# Side-chain substitutions in a minibinder against a phage integrase domain

The target, a phage integrase SAM-like domain-containing protein from Chromohalobacter beijerinckii: MYDVSFLELVSRYAADKHLRPKSVSTYTAVVRLFRRYLGHEAYPSMVTRPMVIEWRTSIIRTPARPDGITEASWNNYVRHLKALYNFGIKHQLIACSHNPFLEVSVKQPKAPKKSLQPLQR

The starting minibinder, 82 residues long: RTDEELFDAVFVLKMDMVAFYQEKTGSDDEETFDEGMDLADEALKLFGEKHGVDVDDPEQKDALFDKYSQEEILAYFKELIA

A model of the two together, with the target as the first chain:
């Protein structure tokens, strides 16, 4: 069985959800960054959870990689890719029944509620 | 620097701006993310205008990101939405 491509998945998801152009751009950018990591033409069903965790390890900010992304940014990438996979699996556009982006987010402390806002200059 | 390197730097910066906005509002839902992305784009446009740069012109955008660090531009964003 042959999956739709990642970019086709974005196109189909965007049409289904009537996404704004900026939202489409964001999904497209996240997909491009992930495809760049994969280093070859990969279809969605070829991705495993260990591959996702290796990606996380390779891009998260560390002392050795100060240009890396923050944990909050990683969680935003995951949210986008998880949504694409859920959609693709639900609509049978992906030749698998698992979502490799489940439970790969990094736990973050919750920010204080807005009621503690300092409005200083 | 290559076009790809500039794209990655700009996208990473925008995601850091969004992460700050999510922390400030106490929300990580889809609406808040979209608002953060809109604010990030507006902030880059305003930062460019402040420095005589049209961020819609790729060469001017490259020069802007060469002259100012991601940390400096992020600090501008934080002040703008404080």
């Amino acid at each position: 069985m042959y999956d739709v491509s990642f970019l086709e998945l974005v196109s189909r998801y965007a049409a289904d959800k009537h996404l704004r152009p900026k939202s489409v751009s964001t999904y497209t950018a996240v997909v491009r960054l992930f495809r760049r990591y994969l280093g070859h033409e990969a279809y969605p069903s070829m991705v495993t959870r260990p591959m996702v965790i290796e990606w996380r390890t390779s891009i998260i900010r560390t002392p050795a990689r100060p240009d890396g992304i923050t944990e909050a940014s990683w969680n935003n990438y995951v949210r986008h890719l998880k949504a694409l996979y859920n959609f693709g699996i639900k609509h049978q556009l992906i030749a698998c029944s698992h979502n490799p982006f489940l439970e790969v987010s990094v736990k973050q402390p919750k920010a204080p509620k807005k009621s503690l806002q300092p409005l200083q200059r | 620097r290559t076009d790809e390197e500039l794209f990655d730097a700009v996208f990473v910066l925008k995601m850091d701006m969004v992460a700050f906005y999510q922390e400030k509002t106490g929300s990580d839902d889809e609406e808040t993310f979209d608002e953060g992305m809109d604010l990030a784009d507006e902030a880059l446009k305003l930062f460019g205008e402040k420095h005589g740069v049209d961020v819609d012109d790729p060469e001017q955008k490259d020069a802007l990101f060469d002259k100012y660090s991601q940390e400096e531009i992020l600090a501008y964003f934080k002040e703008l939405i404080a």

The site was largely helical and rich in basic residues. Binder helix 1 lay across target Ala29, Val30, Leu33 and Tyr77, while binder helix 2 placed Phe33 among target Thr26, Asn76, Arg79 and His80. Binder aspartates paired with target Arg20, Lys22, Arg36 and Arg61.

Every structure and binding outcome here was computed, and none was measured. Each candidate was compared with the parent sequence, meaning the best design up to that point. Substitutions always refer to the binder, and the target's residues are labelled as such.

## 1. Thr25→Val

With Thr25→Val present, the binder's hold on the target was predicted to stay about the same. This helix 1 threonine had no steady target contact, and the similarly sized valine only grazed target Lys113 and Lys114. Binder Val12 lost its packing on target Ile69, at no evident cost. The parent sequence was kept.

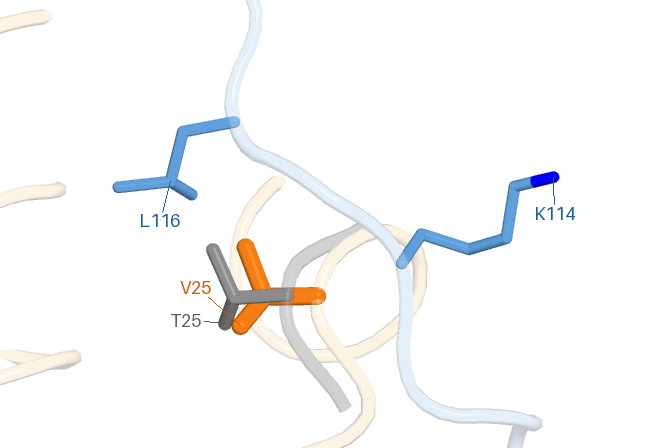
Thr25→Val with target Lys114 and Leu116; in close-ups the old side chain is gray, the new one orange and the target's residues blue. Here and below, any dashes link polar atoms that lie close in one sampled model; some don't hold up in repeat predictions, and the text doesn't count them.

## 2. Asp29→Glu

When introduced into the binder, Asp29→Glu had little effect on predicted binding. The loop aspartate made no lasting target contact. Glutamate kept the charge and added length, but merely brushed target Arg79 without forming a salt bridge, and was not adopted.

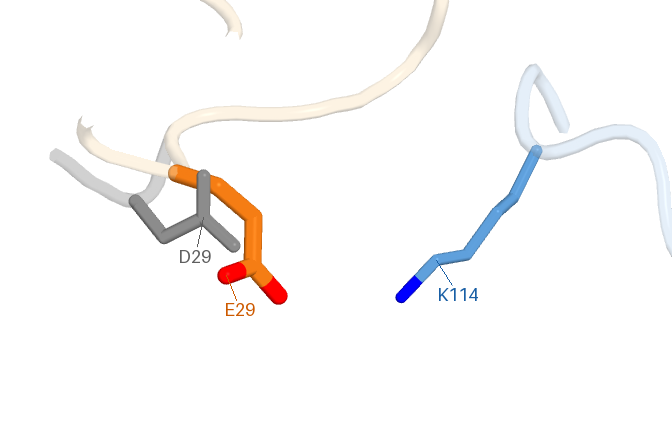
Asp29→Glu with target Lys114.

## 3. Phe33→Tyr

The verdict on Phe33→Tyr was weaker predicted binding. Tyrosine gained a hydrogen bond to target His80 but lost the phenylalanine's packing on target Thr26. The binder shifted: Glu4 gained a salt bridge to target Arg32, while Val12, Met15 and Asp16 each lost contact with a partner. Accommodating the hydroxyl apparently cost more than its hydrogen bond repaid.

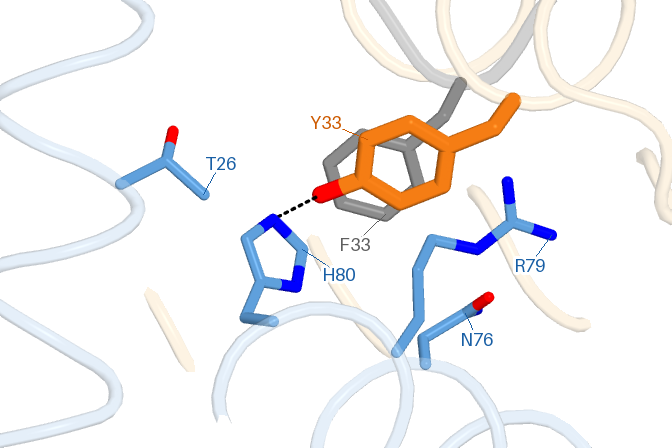
Phe33→Tyr with target Thr26, Asn76, Arg79 and His80.

## 4. Glu4→Met, Gln22→Arg and Asp34→Gln

With Glu4→Met, Gln22→Arg and Asp34→Gln together, the predicted hold loosened greatly, and no reliable binding arrangement emerged. In the parent sequence, Gln22 of helix 1 hydrogen-bonded to target Asn76, Glu4 lightly touched target Arg36, and Asp34 lay near target Arg20 and Ser23. Every change made the binder less negative against a basic surface, but this candidate alone could not apportion the blame.

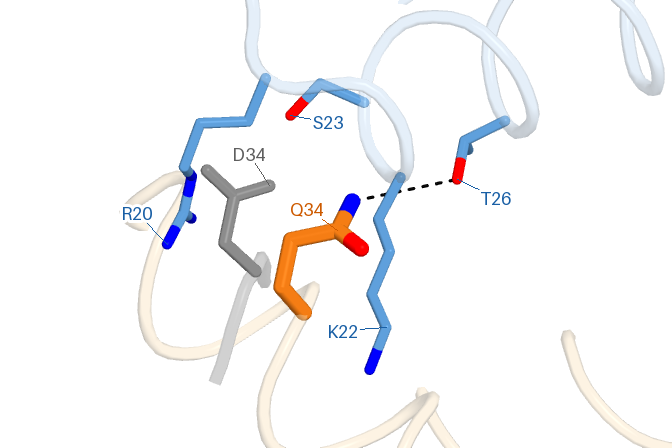
Asp34→Gln with target Arg20, Lys22, Ser23 and Thr26.

## 5. Gln22→Leu

Introducing Gln22→Leu impaired predicted binding. Leucine has no amide with which to hydrogen-bond to target Asn76, and it barely reached that residue. A new salt bridge between binder Asp8 and target Arg32 did not compensate, suggesting that the polar contact mattered.

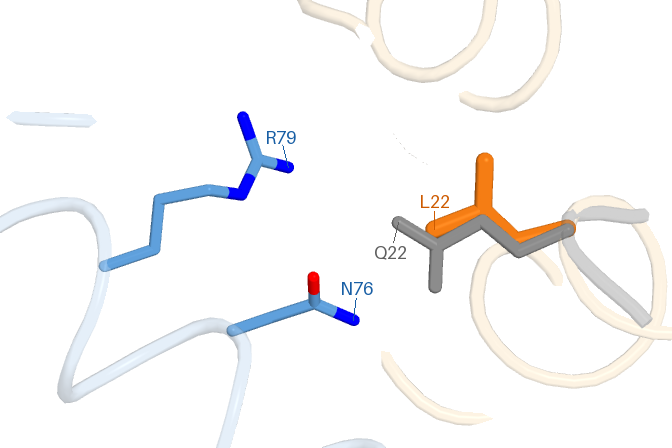
Gln22→Leu with target Asn76 and Arg79.

## 6. Phe33→His

For Phe33→His, the computed verdict was that binding worsened. The smaller, more polar ring still packed on target Asn76 and His80 but no longer on Thr26 or Arg79. The loss came despite new salt bridges from binder Glu4 and Asp8 to target Arg32. Since tyrosine had also given up target Thr26, this spot seemed to suit a fully nonpolar ring.

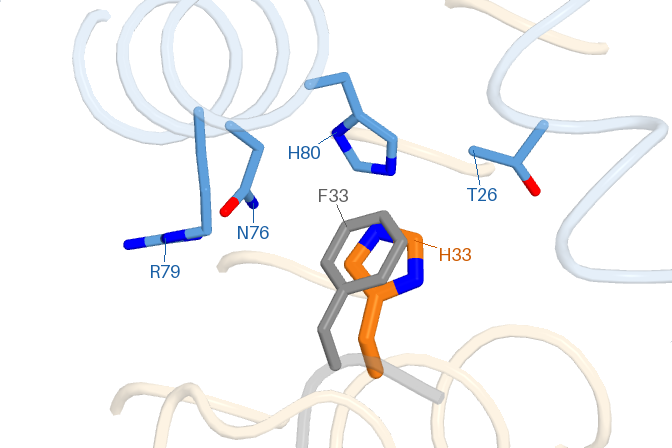
Phe33→His with target Thr26, Asn76, Arg79 and His80.

## 7. Gln22→Arg

With Gln22→Arg alone, the binder's hold was predicted to loosen sharply, and the complex could not be modelled with confidence. This substitution was therefore sufficient to reproduce the outcome of candidate 4. Arginine probably disturbed the hydrogen bond to target Asn76 and also brought positive charge near target Arg79 and Lys110, which would explain why it fared worse than leucine.

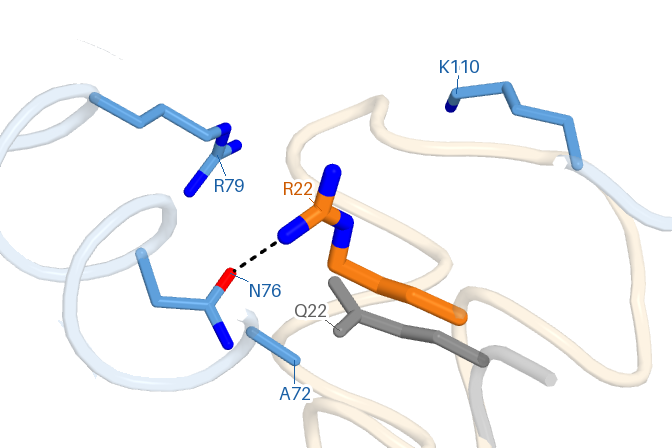
Gln22→Arg with target Ala72, Asn76, Arg79 and Lys110.

## 8. Gln70→Asp

When placed in the binder, Gln70→Asp improved predicted binding, and this candidate became the parent sequence. Neither residue at this helix 4 position made steady contact with the target. Elsewhere, binder Glu4 and Asp8 gained salt bridges to target Arg32, and Val12 left target Ile69. Those bridges had also appeared in poorer candidates, so the contacts did not fully explain the gain. The extra negative charge may have helped at long range.

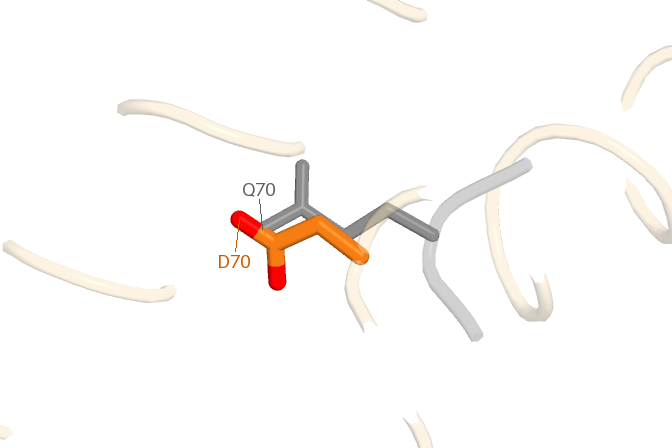
Gln70→Asp, with no target residue close enough to be drawn.

## 9. Asp8→Thr, Phe11→Thr and Glu23→Met

The combination of Asp8→Thr, Phe11→Thr and Glu23→Met, all in helix 1, was judged to worsen predicted binding. Thr8 packed on target Leu33 but could not replace the aspartate's salt bridges to target Arg32 and Arg36. Phe11 had covered target Thr26, Ala29, Val30 and Leu33, whereas the small Thr11 reached only Ala29. Position 23 made no steady contact either way. Lost charge pairing and lost packing were both plausible causes.

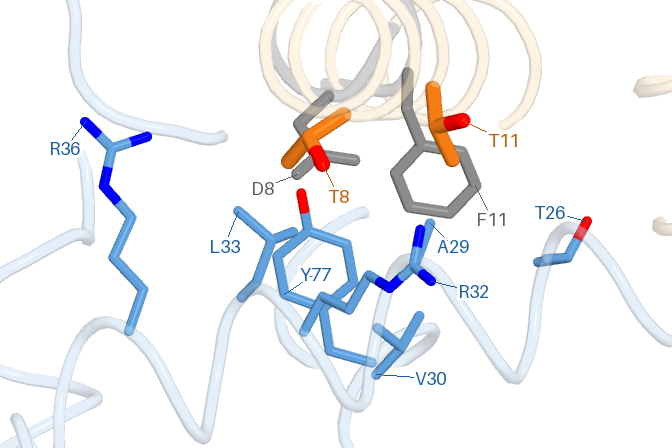
Phe11→Thr and Asp8→Thr with target Thr26, Ala29, Val30, Arg32, Leu33, Arg36 and Tyr77.

## 10. Phe11→Leu, Gln22→Met and Asp34→Leu

Once Phe11→Leu, Gln22→Met and Asp34→Leu were present, the predicted hold became far looser, with no dependable model of the complex. The changes shrank a packing residue, removed the amide that bonded to target Asn76, and removed the acid that in this parent sequence paired with target Arg20. Earlier results cast suspicion on position 22, although no substitution here was isolated.

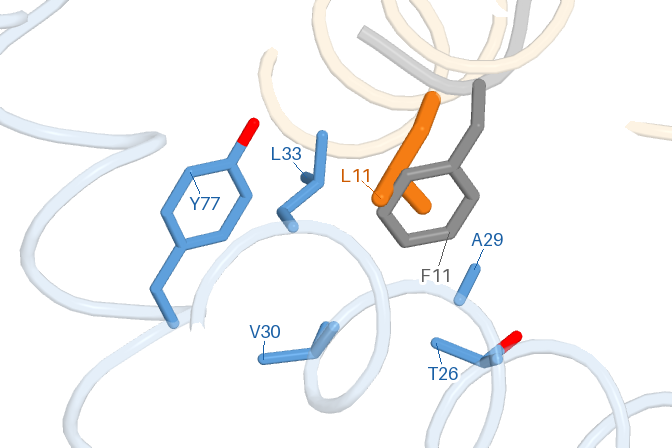
Phe11→Leu with target Thr26, Ala29, Val30, Leu33 and Tyr77.

## 11. Asp29→Ala

Introducing Asp29→Ala left predicted binding essentially unchanged, and the parent sequence stood. The alanine made only glancing contact with target Arg79. Because the aspartate had no steady partner, removing its carboxylate apparently sacrificed little.

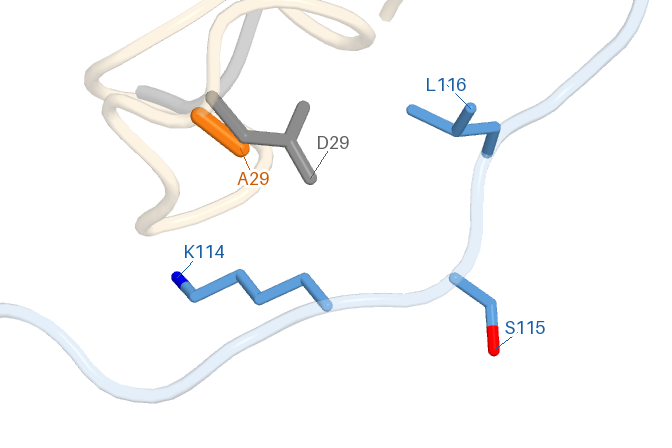
Asp29→Ala with target Lys114, Ser115 and Leu116.

## 12. Ser27→Asn

The verdict on Ser27→Asn was that predicted binding held roughly steady. In this binder loop, one neutral polar side chain replaced another, and each just touched target Lys113. The salt bridge from binder Asp16 to target Arg61 disappeared without a clear penalty. The substitution was not retained.

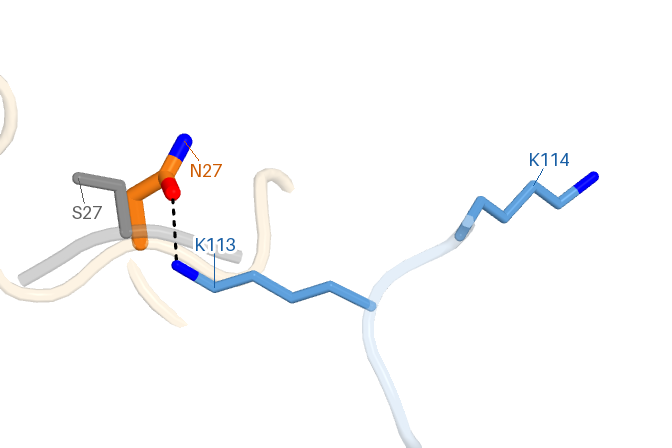
Ser27→Asn with target Lys113 and Lys114.

## 13. Asp29→Asn

With Asp29→Asn in place, the binder's hold was expected to remain much as before, so the parent sequence stayed. The amide, like the acid, found no steady target partner. Glutamate, alanine and asparagine had now all been tolerated, marking this loop position as peripheral to the interface.

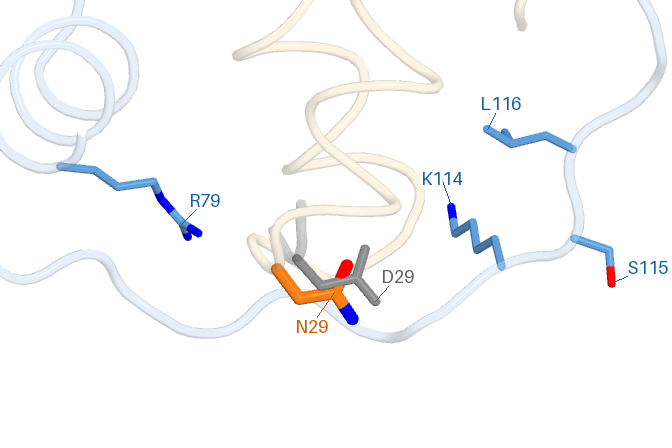
Asp29→Asn with target Arg79, Lys114, Ser115 and Leu116.

## 14. Phe11→Leu, Met15→Ile and Ser27→Asp

When introduced together, Phe11→Leu, Met15→Ile and Ser27→Asp greatly improved predicted binding, giving a new parent sequence. Leu11 kept the packing on target Thr26 and Ala29 but gave up Val30 and Leu33. Met15 had packed on target Asn76 and Tyr77 and made a backbone-mediated hydrogen bond with Ser73; Ile15 packed on Ser73 and Tyr77. Asp27 turned a light touch on target Lys113 into a salt bridge.

Elsewhere, binder Phe7 settled on target Ser25 and Ala29, and Asp34 gained a backbone hydrogen bond with target Arg20, while Asp16 lost target Arg61. The more compact side chains may have seated helix 1 better as the new acid secured the loop, but the credit belonged to the set. Leu11, also present in candidate 10, was evidently not harmful in every context.

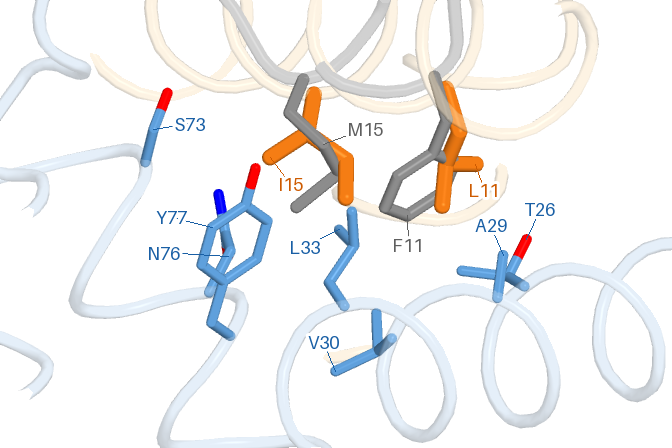
Phe11→Leu and Met15→Ile with target Thr26, Ala29, Val30, Leu33, Ser73, Asn76 and Tyr77.

## 15. Leu11→Asn

For Leu11→Asn, the verdict was poorer predicted binding. Asparagine kept contact with target Ala29 but exchanged Thr26 for Ser25. Neighbouring contacts were reshuffled, with binder Phe7 leaving target Ala29 and Val12 leaving target Leu33. Although close to leucine in size, a polar amide probably suited this largely nonpolar patch less well.

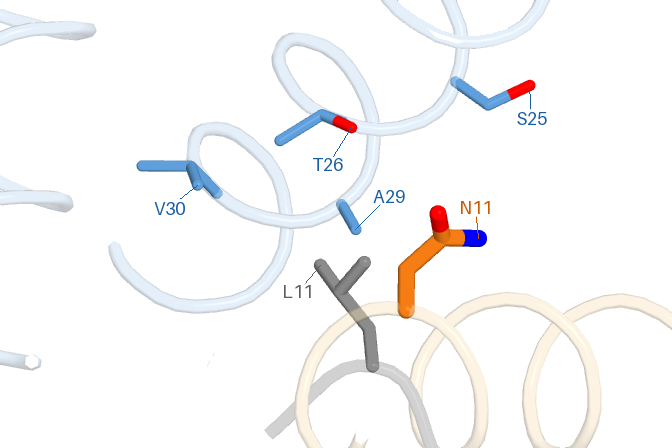
Leu11→Asn with target Ser25, Thr26, Ala29 and Val30.

## 16. Lys24→Leu

With Lys24→Leu present, the predicted hold neither tightened nor loosened appreciably, and the change was not kept. The helix 1 lysine had no steady contact, and leucine only skimmed target Lys113. Removing a positive charge was thus not enough, at this position, to help against the basic target.

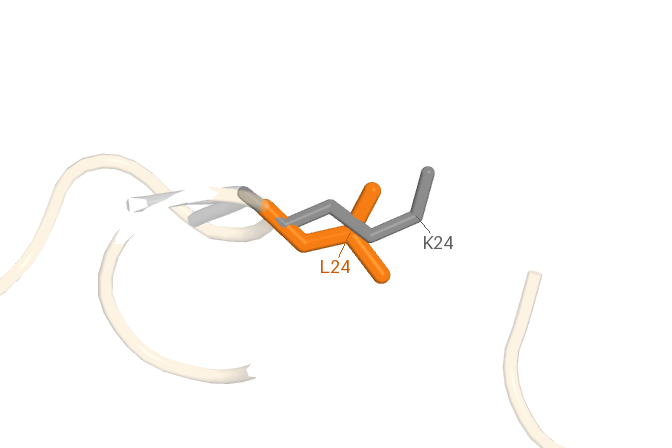
Lys24→Leu, with no target residue near enough to be drawn.

## 17. Asp8→Thr

Introduced on its own, Asp8→Thr severely impaired predicted binding. As in candidate 9, threonine packed on target Leu33 in place of the salt bridges to target Arg32 and Arg36. Binder Asp34 also lost its backbone hydrogen bond with target Arg20. The isolated change suggested that this acid anchored helix 1 in a way that modest packing could not.

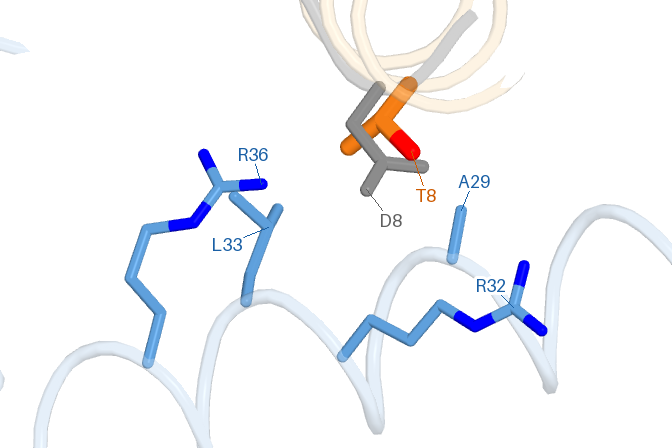
Asp8→Thr with target Ala29, Arg32, Leu33 and Arg36.

## 18. Asp8→Thr, Leu11→Thr and Ile15→Met

The verdict on Asp8→Thr, Leu11→Thr and Ile15→Met together was much weaker predicted binding. Thr8 again lacked the arginine salt bridges, and Thr11 kept only target Ala29. The restored Met15 spread across target Thr26, Val30, Asn76 and Tyr77 without rescuing the design. Since Asp8→Thr alone had caused a large decline, this result said little about the other substitutions.

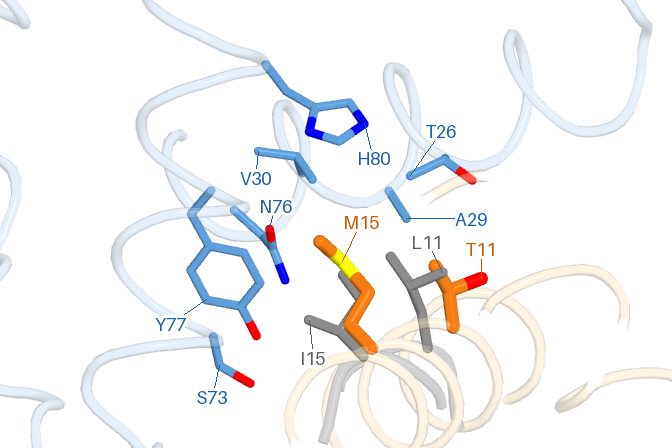
Ile15→Met and Leu11→Thr with target Thr26, Ala29, Val30, Ser73, Asn76, Tyr77 and His80.

## 19. Tyr76→Phe

With Tyr76→Phe in the binder, its hold on the target was predicted to be about the same. The change removed a hydroxyl in helix 4, where neither ring made steady target contact, and the parent sequence was retained.

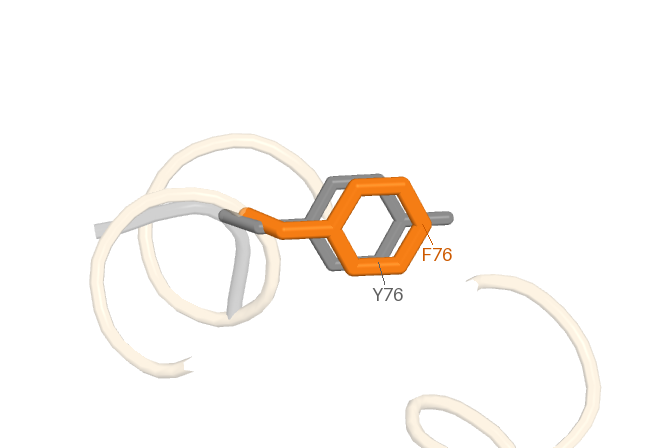
Tyr76→Phe, with no target residue close enough to be shown.

## The final design and the target's preferences

The best design was candidate 14, which carried Phe11→Leu, Met15→Ile, Ser27→Asp and Gln70→Asp. Its interface was modelled with confidence, and its predicted binding was far better than that of the starting design.

Final sequence: RTDEELFDAVLVLKIDMVAFYQEKTGDDDEETFDEGMDLADEALKLFGEKHGVDVDDPEQKDALFDKYSDEEILAYFKELIA

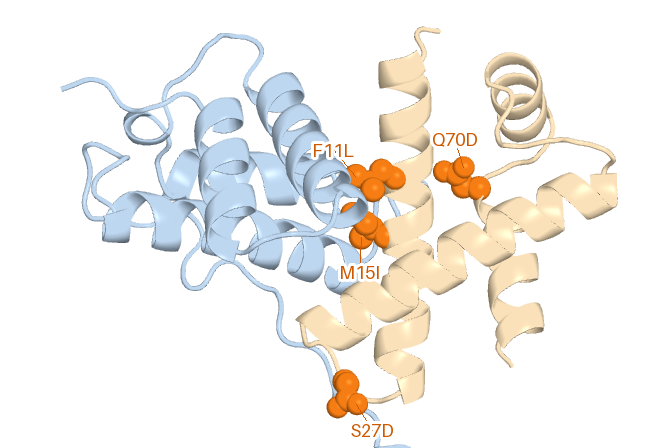
The whole final complex, with the target pale blue, the binder pale orange and side chains that differ from the start as orange spheres.

The predictions favored a nonpolar centre surrounded by acids. In the centre, binder Phe7, Leu11, Val12 and Ile15 packed on target Ser25, Thr26, Ala29, Leu33, Ser73 and Tyr77. Binder Phe33 fitted among target Thr26, Asn76, Arg79 and His80, and Gln22 supplied a neutral hydrogen bond to target Asn76.

At the rim, binder Glu4 and Asp8 paired with target Arg32 and Arg36, Asp38 and Asp41 with the target's Arg20–Lys22 region, and Asp27 and Asp28 with target Lys113 and Lys110, respectively. Among these acids, only Asp8 was tested by removing it alone. Binder positions 24, 25, 29 and 76 tolerated the changes tried, and the distant Asp70 helped for uncertain reasons.

Overall, the predictions favored keeping an acid at binder position 8, a hydrophobic residue at 11, glutamine at 22 and phenylalanine at 33. They disfavored polar replacements at 11 and 33, a nonpolar residue at 22 and, especially, arginine at 22 or the loss of the charge at 8.